The target was a protein kinase C from Chromadorea, possibly a single domain of it: MSQLFNGHLKIRLIEAVDIRPTEWSKRFNNNNGAENILLDSYVNIDCDDEYHIGQSSTKPKTNHPIWNEEFQYEVHEGKIMGFSVFHDCALPPDDFVANCRLYFSDLNISTPQDVWIDLEPHGRLHVVIEIKGDLVLEG

The starting design was a 64-residue minibinder: VKKLNLTKPEEEVEIFSEEEKALLRRWFAEGDEEALDRFYSEFAKKHGYLYQEVKAVVNYFLSQ

The site spanned target strands bearing polar residues (N44, D46, N99, R101) and hydrophobic ones (I80, F86, F96), with W24, Y51, P92 and P93 in loops. The binder met it mainly through its N-terminal loop and helix 4. All structures and binding outcomes were computed from modeled complexes, not measured.

The first mutant, K2W/L62K/S63F, was likely a large setback from the starting design. The backbone of binder K2 had hydrogen-bonded to target R101, while S63 and, marginally, L62 of helix 4 had touched target P93. The mutant could not be placed reliably on the target, so contacts could not show which mutation was responsible.

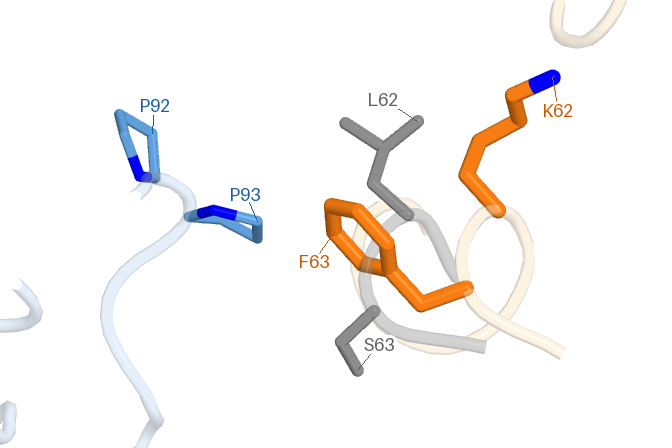
S63F and L62K near target P92 and P93, with old side chains in gray, new ones in orange and target residues in blue. Dashes in these pictures mark polar contacts in a single prediction; the text follows the consensus of the predictions, so the two can differ.

The modeled complex suggested that F28H/Y40R tightened binding relative to the starting design. In helix 2, the smaller, more polar histidine only grazed target P92 and P93, where phenylalanine had rested. Position 40 in helix 3 had no lasting target contact with either side chain. Binder K55 gained contact with target F86, and binder S63 eased away from P93. These shifts did not clearly explain the gain. The mutant became the best design so far.

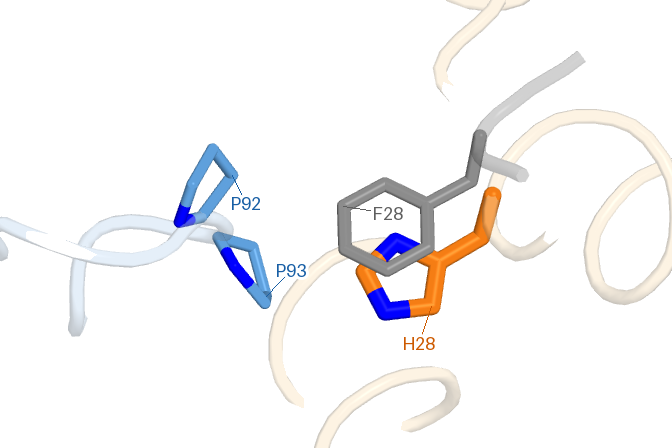
F28H beside target P92 and P93.

Predicted affinity for R38E/S41K/Q52G was a large improvement over the best design so far. In helix 3, K41 lay against target Y51, which serine had only brushed, while position 38 stayed out of the interface. In helix 4, glycine gave up the glutamine's side-chain contacts with target N44, D46 and S84 but kept the backbone hydrogen bond to D46. Binder K55 gained a hydrogen bond to target Y42. Removing the side chain may have let the helix settle better on the strands, although no mutation was tested alone. All three were carried forward with F28H/Y40R.

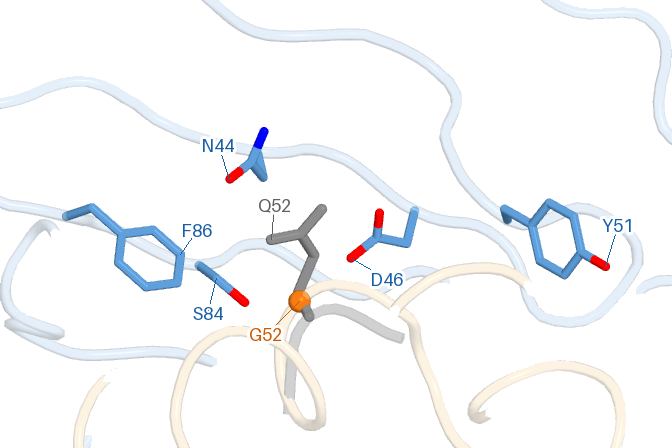
Q52G with target N44, D46, Y51, S84 and F86.

For L50I/E53I, predicted binding was far weaker than that of the best design so far. Binder L50, in the loop before helix 4, had nestled against target C47, D48 and R101, and binder E53 had formed a salt bridge with R101. No dependable binding geometry emerged for the mutant. Isoleucine cannot pair with the arginine's charge, and its branching may also have fitted poorly at position 50.

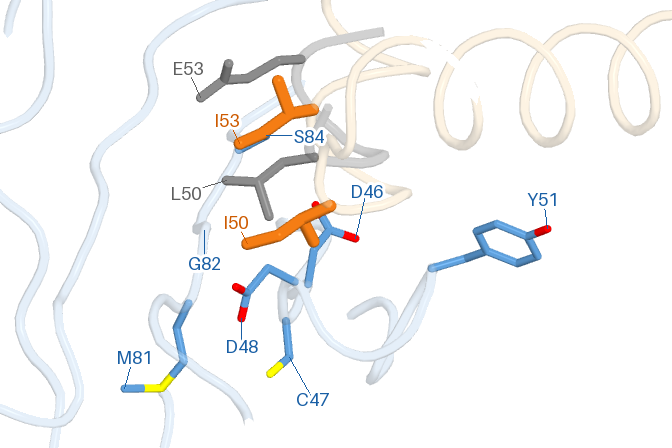
L50I and E53I laid onto the earlier design's pose, near target D46, C47, D48, G82 and S84.

When K41T/E53F/S63P was introduced, the complex was predicted to be far weaker. Its arrangement was too uncertain to assign new contacts. The mutations removed the lysine that lay against target Y51 and the glutamate that paired with target R101, and put a helix-disrupting proline near the end of helix 4. Any of these could have contributed.

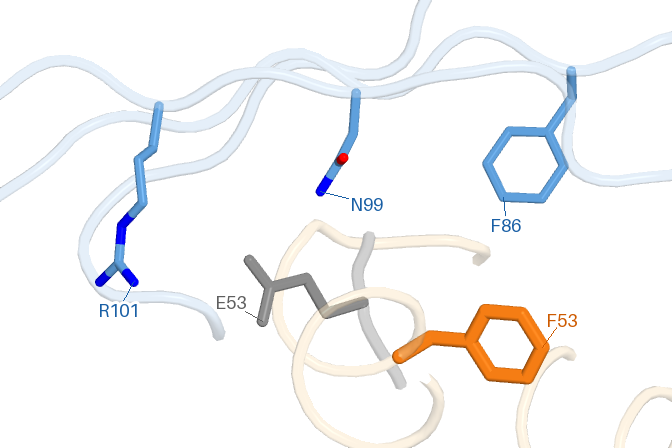
E53F with target F86, N99 and R101.

The E53Q/L62N mutant was expected to bind about as well as the best design so far, and was not kept. Binder Q53 exchanged the salt bridge with target R101 for a hydrogen bond to target N99, while binder N62 stayed at the fringe of target P93. The charge at position 53 thus appeared dispensable when another polar contact took its place.

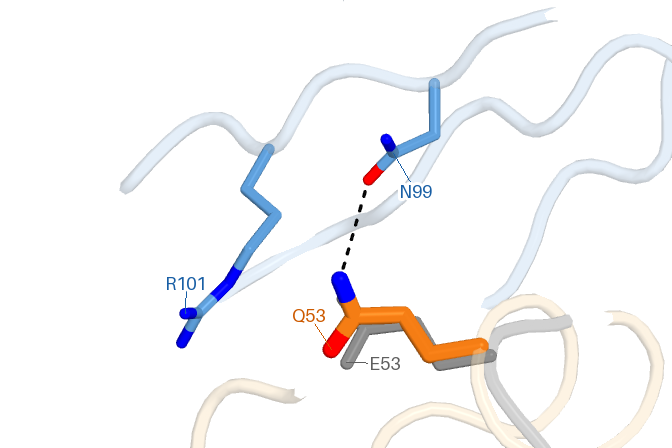
E53Q beside target N99 and R101.

K3R/L6R/E53Q was likely a setback. In the binder's N-terminal loop, R3 formed a salt bridge with target E120 but brought its positive charge close to target R101. Binder R6 made a backbone hydrogen bond to target W24 and lost the leucine's hydrophobic contact with F96. Binder Q53 this time only skimmed target S84, N99 and R101. Repulsion and lost contacts may together have outweighed the new bonds.

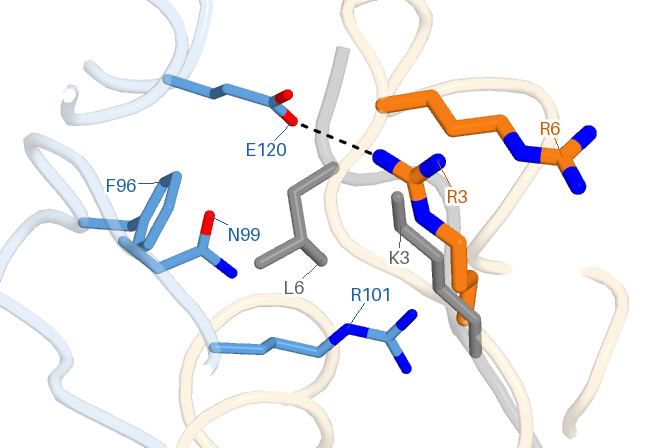
L6R and K3R with target F96, N99, R101 and E120.

Modeling suggested that N59W/S63M/Q64Y loosened binding relative to the best design so far. All three larger side chains at the binder's C-terminal end reached target F28, and W59 also spread over target S25, P93 and F96 and hydrogen-bonded to D95. However, the hydrogen bond from binder N59 to the target D94 backbone disappeared, as did the contact of binder A56 with target F86. The added bulk may have unseated helix 4.

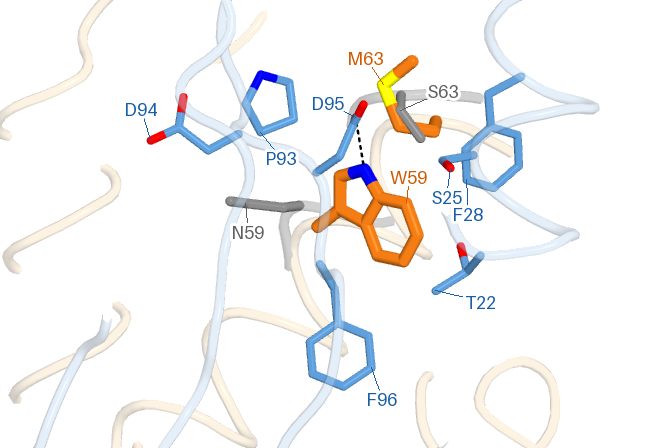
N59W and S63M among target S25, F28, P93, D94, D95 and F96.

Computed affinity for L6F/E33F/L62F declined from that of the best design so far. Binder F6 kept contact with target F96 and added W24, N99 and E120. In the binder's helices, F33 lost a faint contact with target P92, and F62 remained marginal to P93. Binder V1 came away from target D48 and I80, and binder E10 approached the like-charged target E23. One possible reading was that the larger ring at position 6 displaced the N-terminal loop.

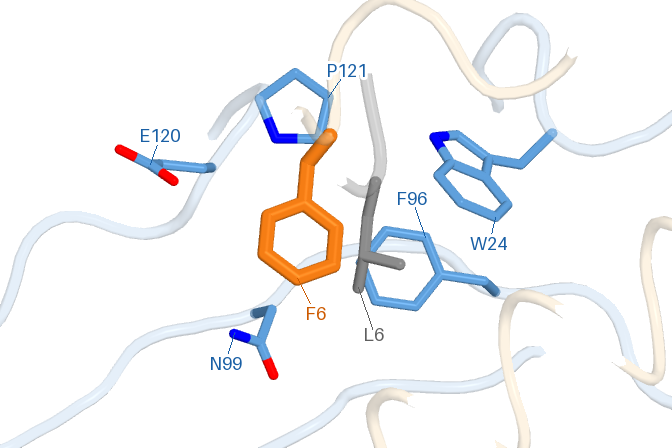
L6F with target W24, F96, N99, E120 and P121.

In the case of L6E/L50F/K55N, modeled binding was far weaker than that of the best design so far. Binder E6 no longer engaged target F96, a nonpolar surface ill suited to a carboxylate. The shorter N55 in helix 4 still touched target F86 but lacked the lysine's hydrogen bonds to Y42 and N44. Binder F50 extended to target D46, I80, M81 and G82, but this wider contact did not rescue the mutant.

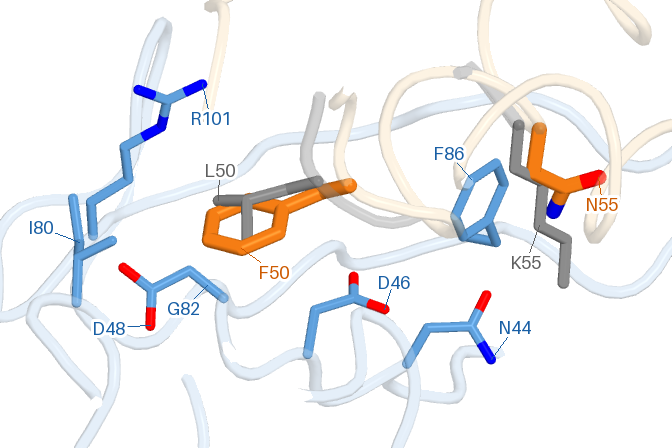
L50F and K55N with target N44, D46, D48, I80, G82, F86 and R101.

Introducing V1Y/L6E made the predicted complex far weaker. Binder Y1 preserved the valine's contacts with target D48 and I80 and added R101. Binder E6 again made no stable contact, and the neighboring N5 moved onto target W24, F96 and N99. Because both mutants containing L6E fell sharply, glutamate in place of this leucine was the leading suspect, although it was never isolated.

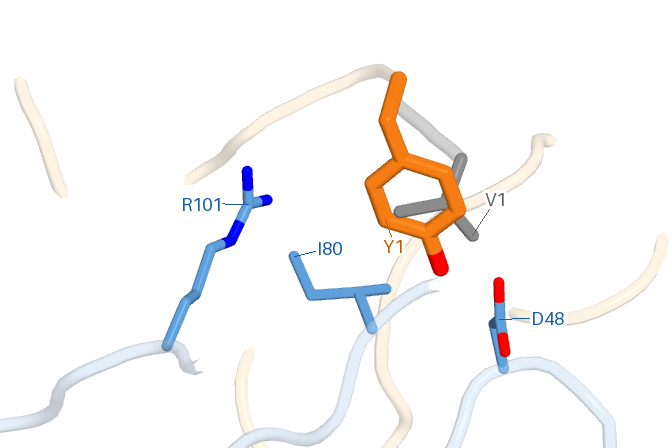
V1Y beside target D48, I80 and R101.

The K2F/S63A mutant was predicted to bind about as well as the best design so far, which stayed unchanged. Binder position 2 hydrogen-bonded to target R101 through its backbone, an interaction that phenylalanine retained. Binder A63, like serine, made only glancing contact with target K26 and P93. Neither original side chain appeared to contribute much.

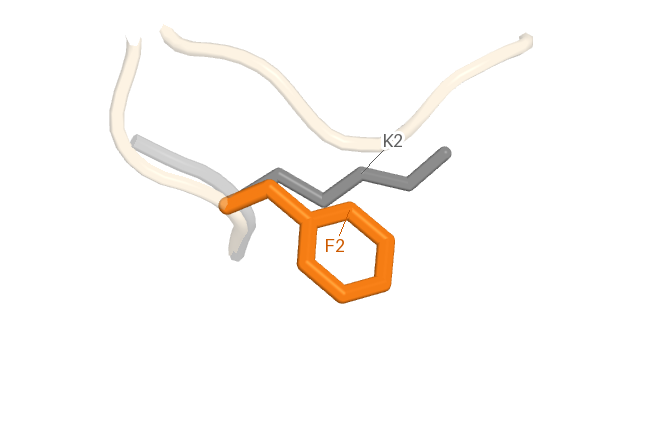
K2F, with no target residue close enough to be drawn.

E42G/Q64E was likely a wash and was not carried forward. In helix 3, glycine removed only a slight contact with target Y51. At the binder's C-terminus, glutamate stayed at the edge of target K26 and formed no salt bridge despite the opposite charges. A new salt bridge between binder K45 and target E50 brought no evident net benefit.

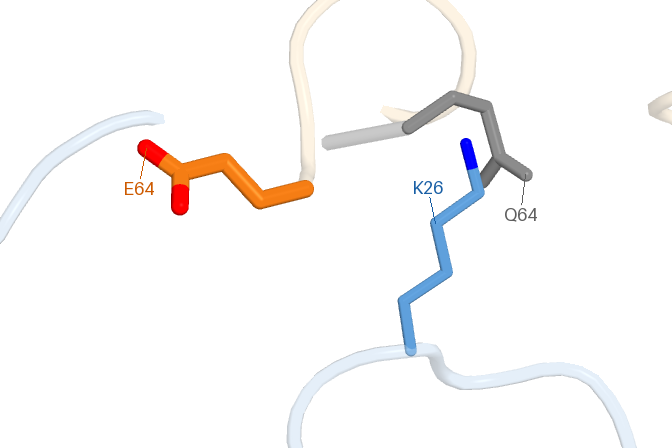
Q64E near target K26.

The model suggested that Y51R/E53Y greatly loosened binding compared with the best design so far. At the start of helix 4, binder Y51 had rested on target D46 and H52, and binder E53 had paired with target R101. The mutant had no trustworthy placement. This echoed the other mutants with a bulky, largely nonpolar side chain at position 53, although replacing the ring at 51 could also have mattered.

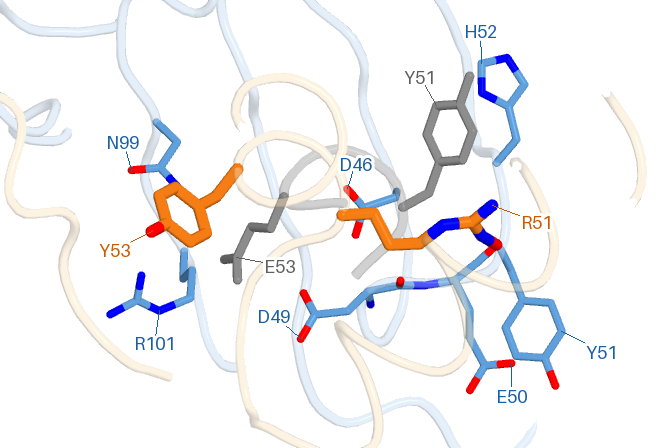
Y51R and E53Y with target D46, D49, E50, Y51, H52, N99 and R101.

Predicted affinity for V1H/K45L showed no real departure from the best design so far, and the pair was not adopted. Binder H1 kept contact with target D48 and I80 and added a hydrogen bond to D48, but the bond from the binder K2 backbone to target R101 was lost. In helix 3, L45 touched target E50 instead of Y51. The gains and losses may have canceled.

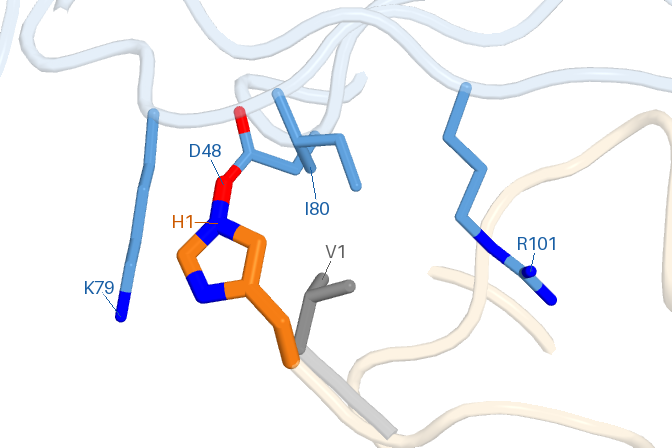
V1H with target D48, K79, I80 and R101.

For Y60A/L62I, computed binding was on par with that of the best design so far, which was retained. In helix 4, alanine lost the tyrosine's contact with target W24, while I62 sat more firmly against target P93 than leucine had. Either the aromatic contact contributed little or the new packing compensated for it.

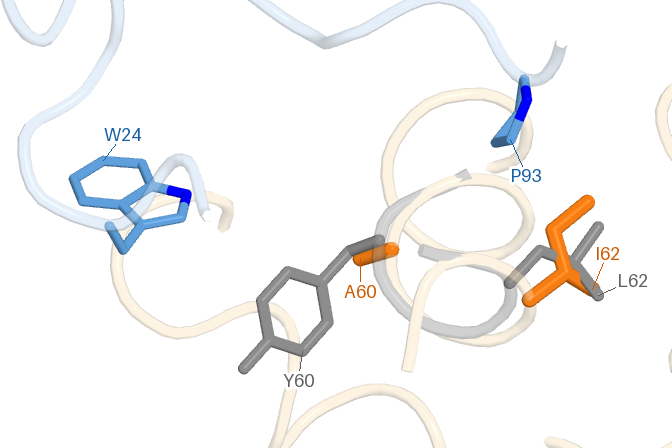
L62I and Y60A with target W24 and P93.

The best design overall carried F28H/R38E/Y40R/S41K/Q52G and was predicted to bind far better than the starting design: VKKLNLTKPEEEVEIFSEEEKALLRRWHAEGDEEALDEFRKEFAKKHGYLYGEVKAVVNYFLSQ

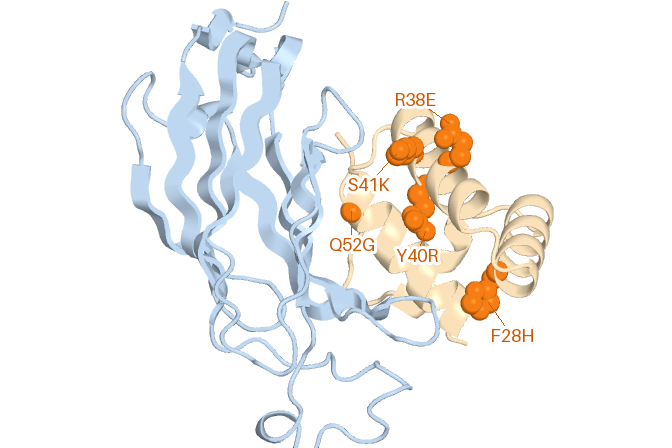
The final complex, with the target in pale blue, the binder in pale orange and side chains that differ from the start as orange spheres.

Overall, the predictions favored a binder with helix 4 seated on the target strands: glycine at 52 with its backbone bonded to target D46, a long hydrogen-bond donor at 55 for target Y42 and N44, a small residue at 56 against target F86 and F96, and asparagine at 59 for the target D94 backbone. Binder position 53 suited a polar side chain, either glutamate for target R101 or glutamine for N99. Leucine was preferred at binder position 6, against target F96, and at 50, against target C47, D48 and R101. The favored design also placed binder Y51 on target D46 and H52, binder K41 on target Y51, and binder H28 by target P92. Because mutations were always combined, these individual preferences remained inferences.

Binder positions 1, 2, 42, 45, 60 and 62 to 64 each tolerated some substitution without predicted gain. The predictions disfavored designs with a charged or aromatic residue at 6, isoleucine or an aromatic residue at 53, replacements for L50, or added bulk across the end of helix 4, even where the larger side chains touched more of the target.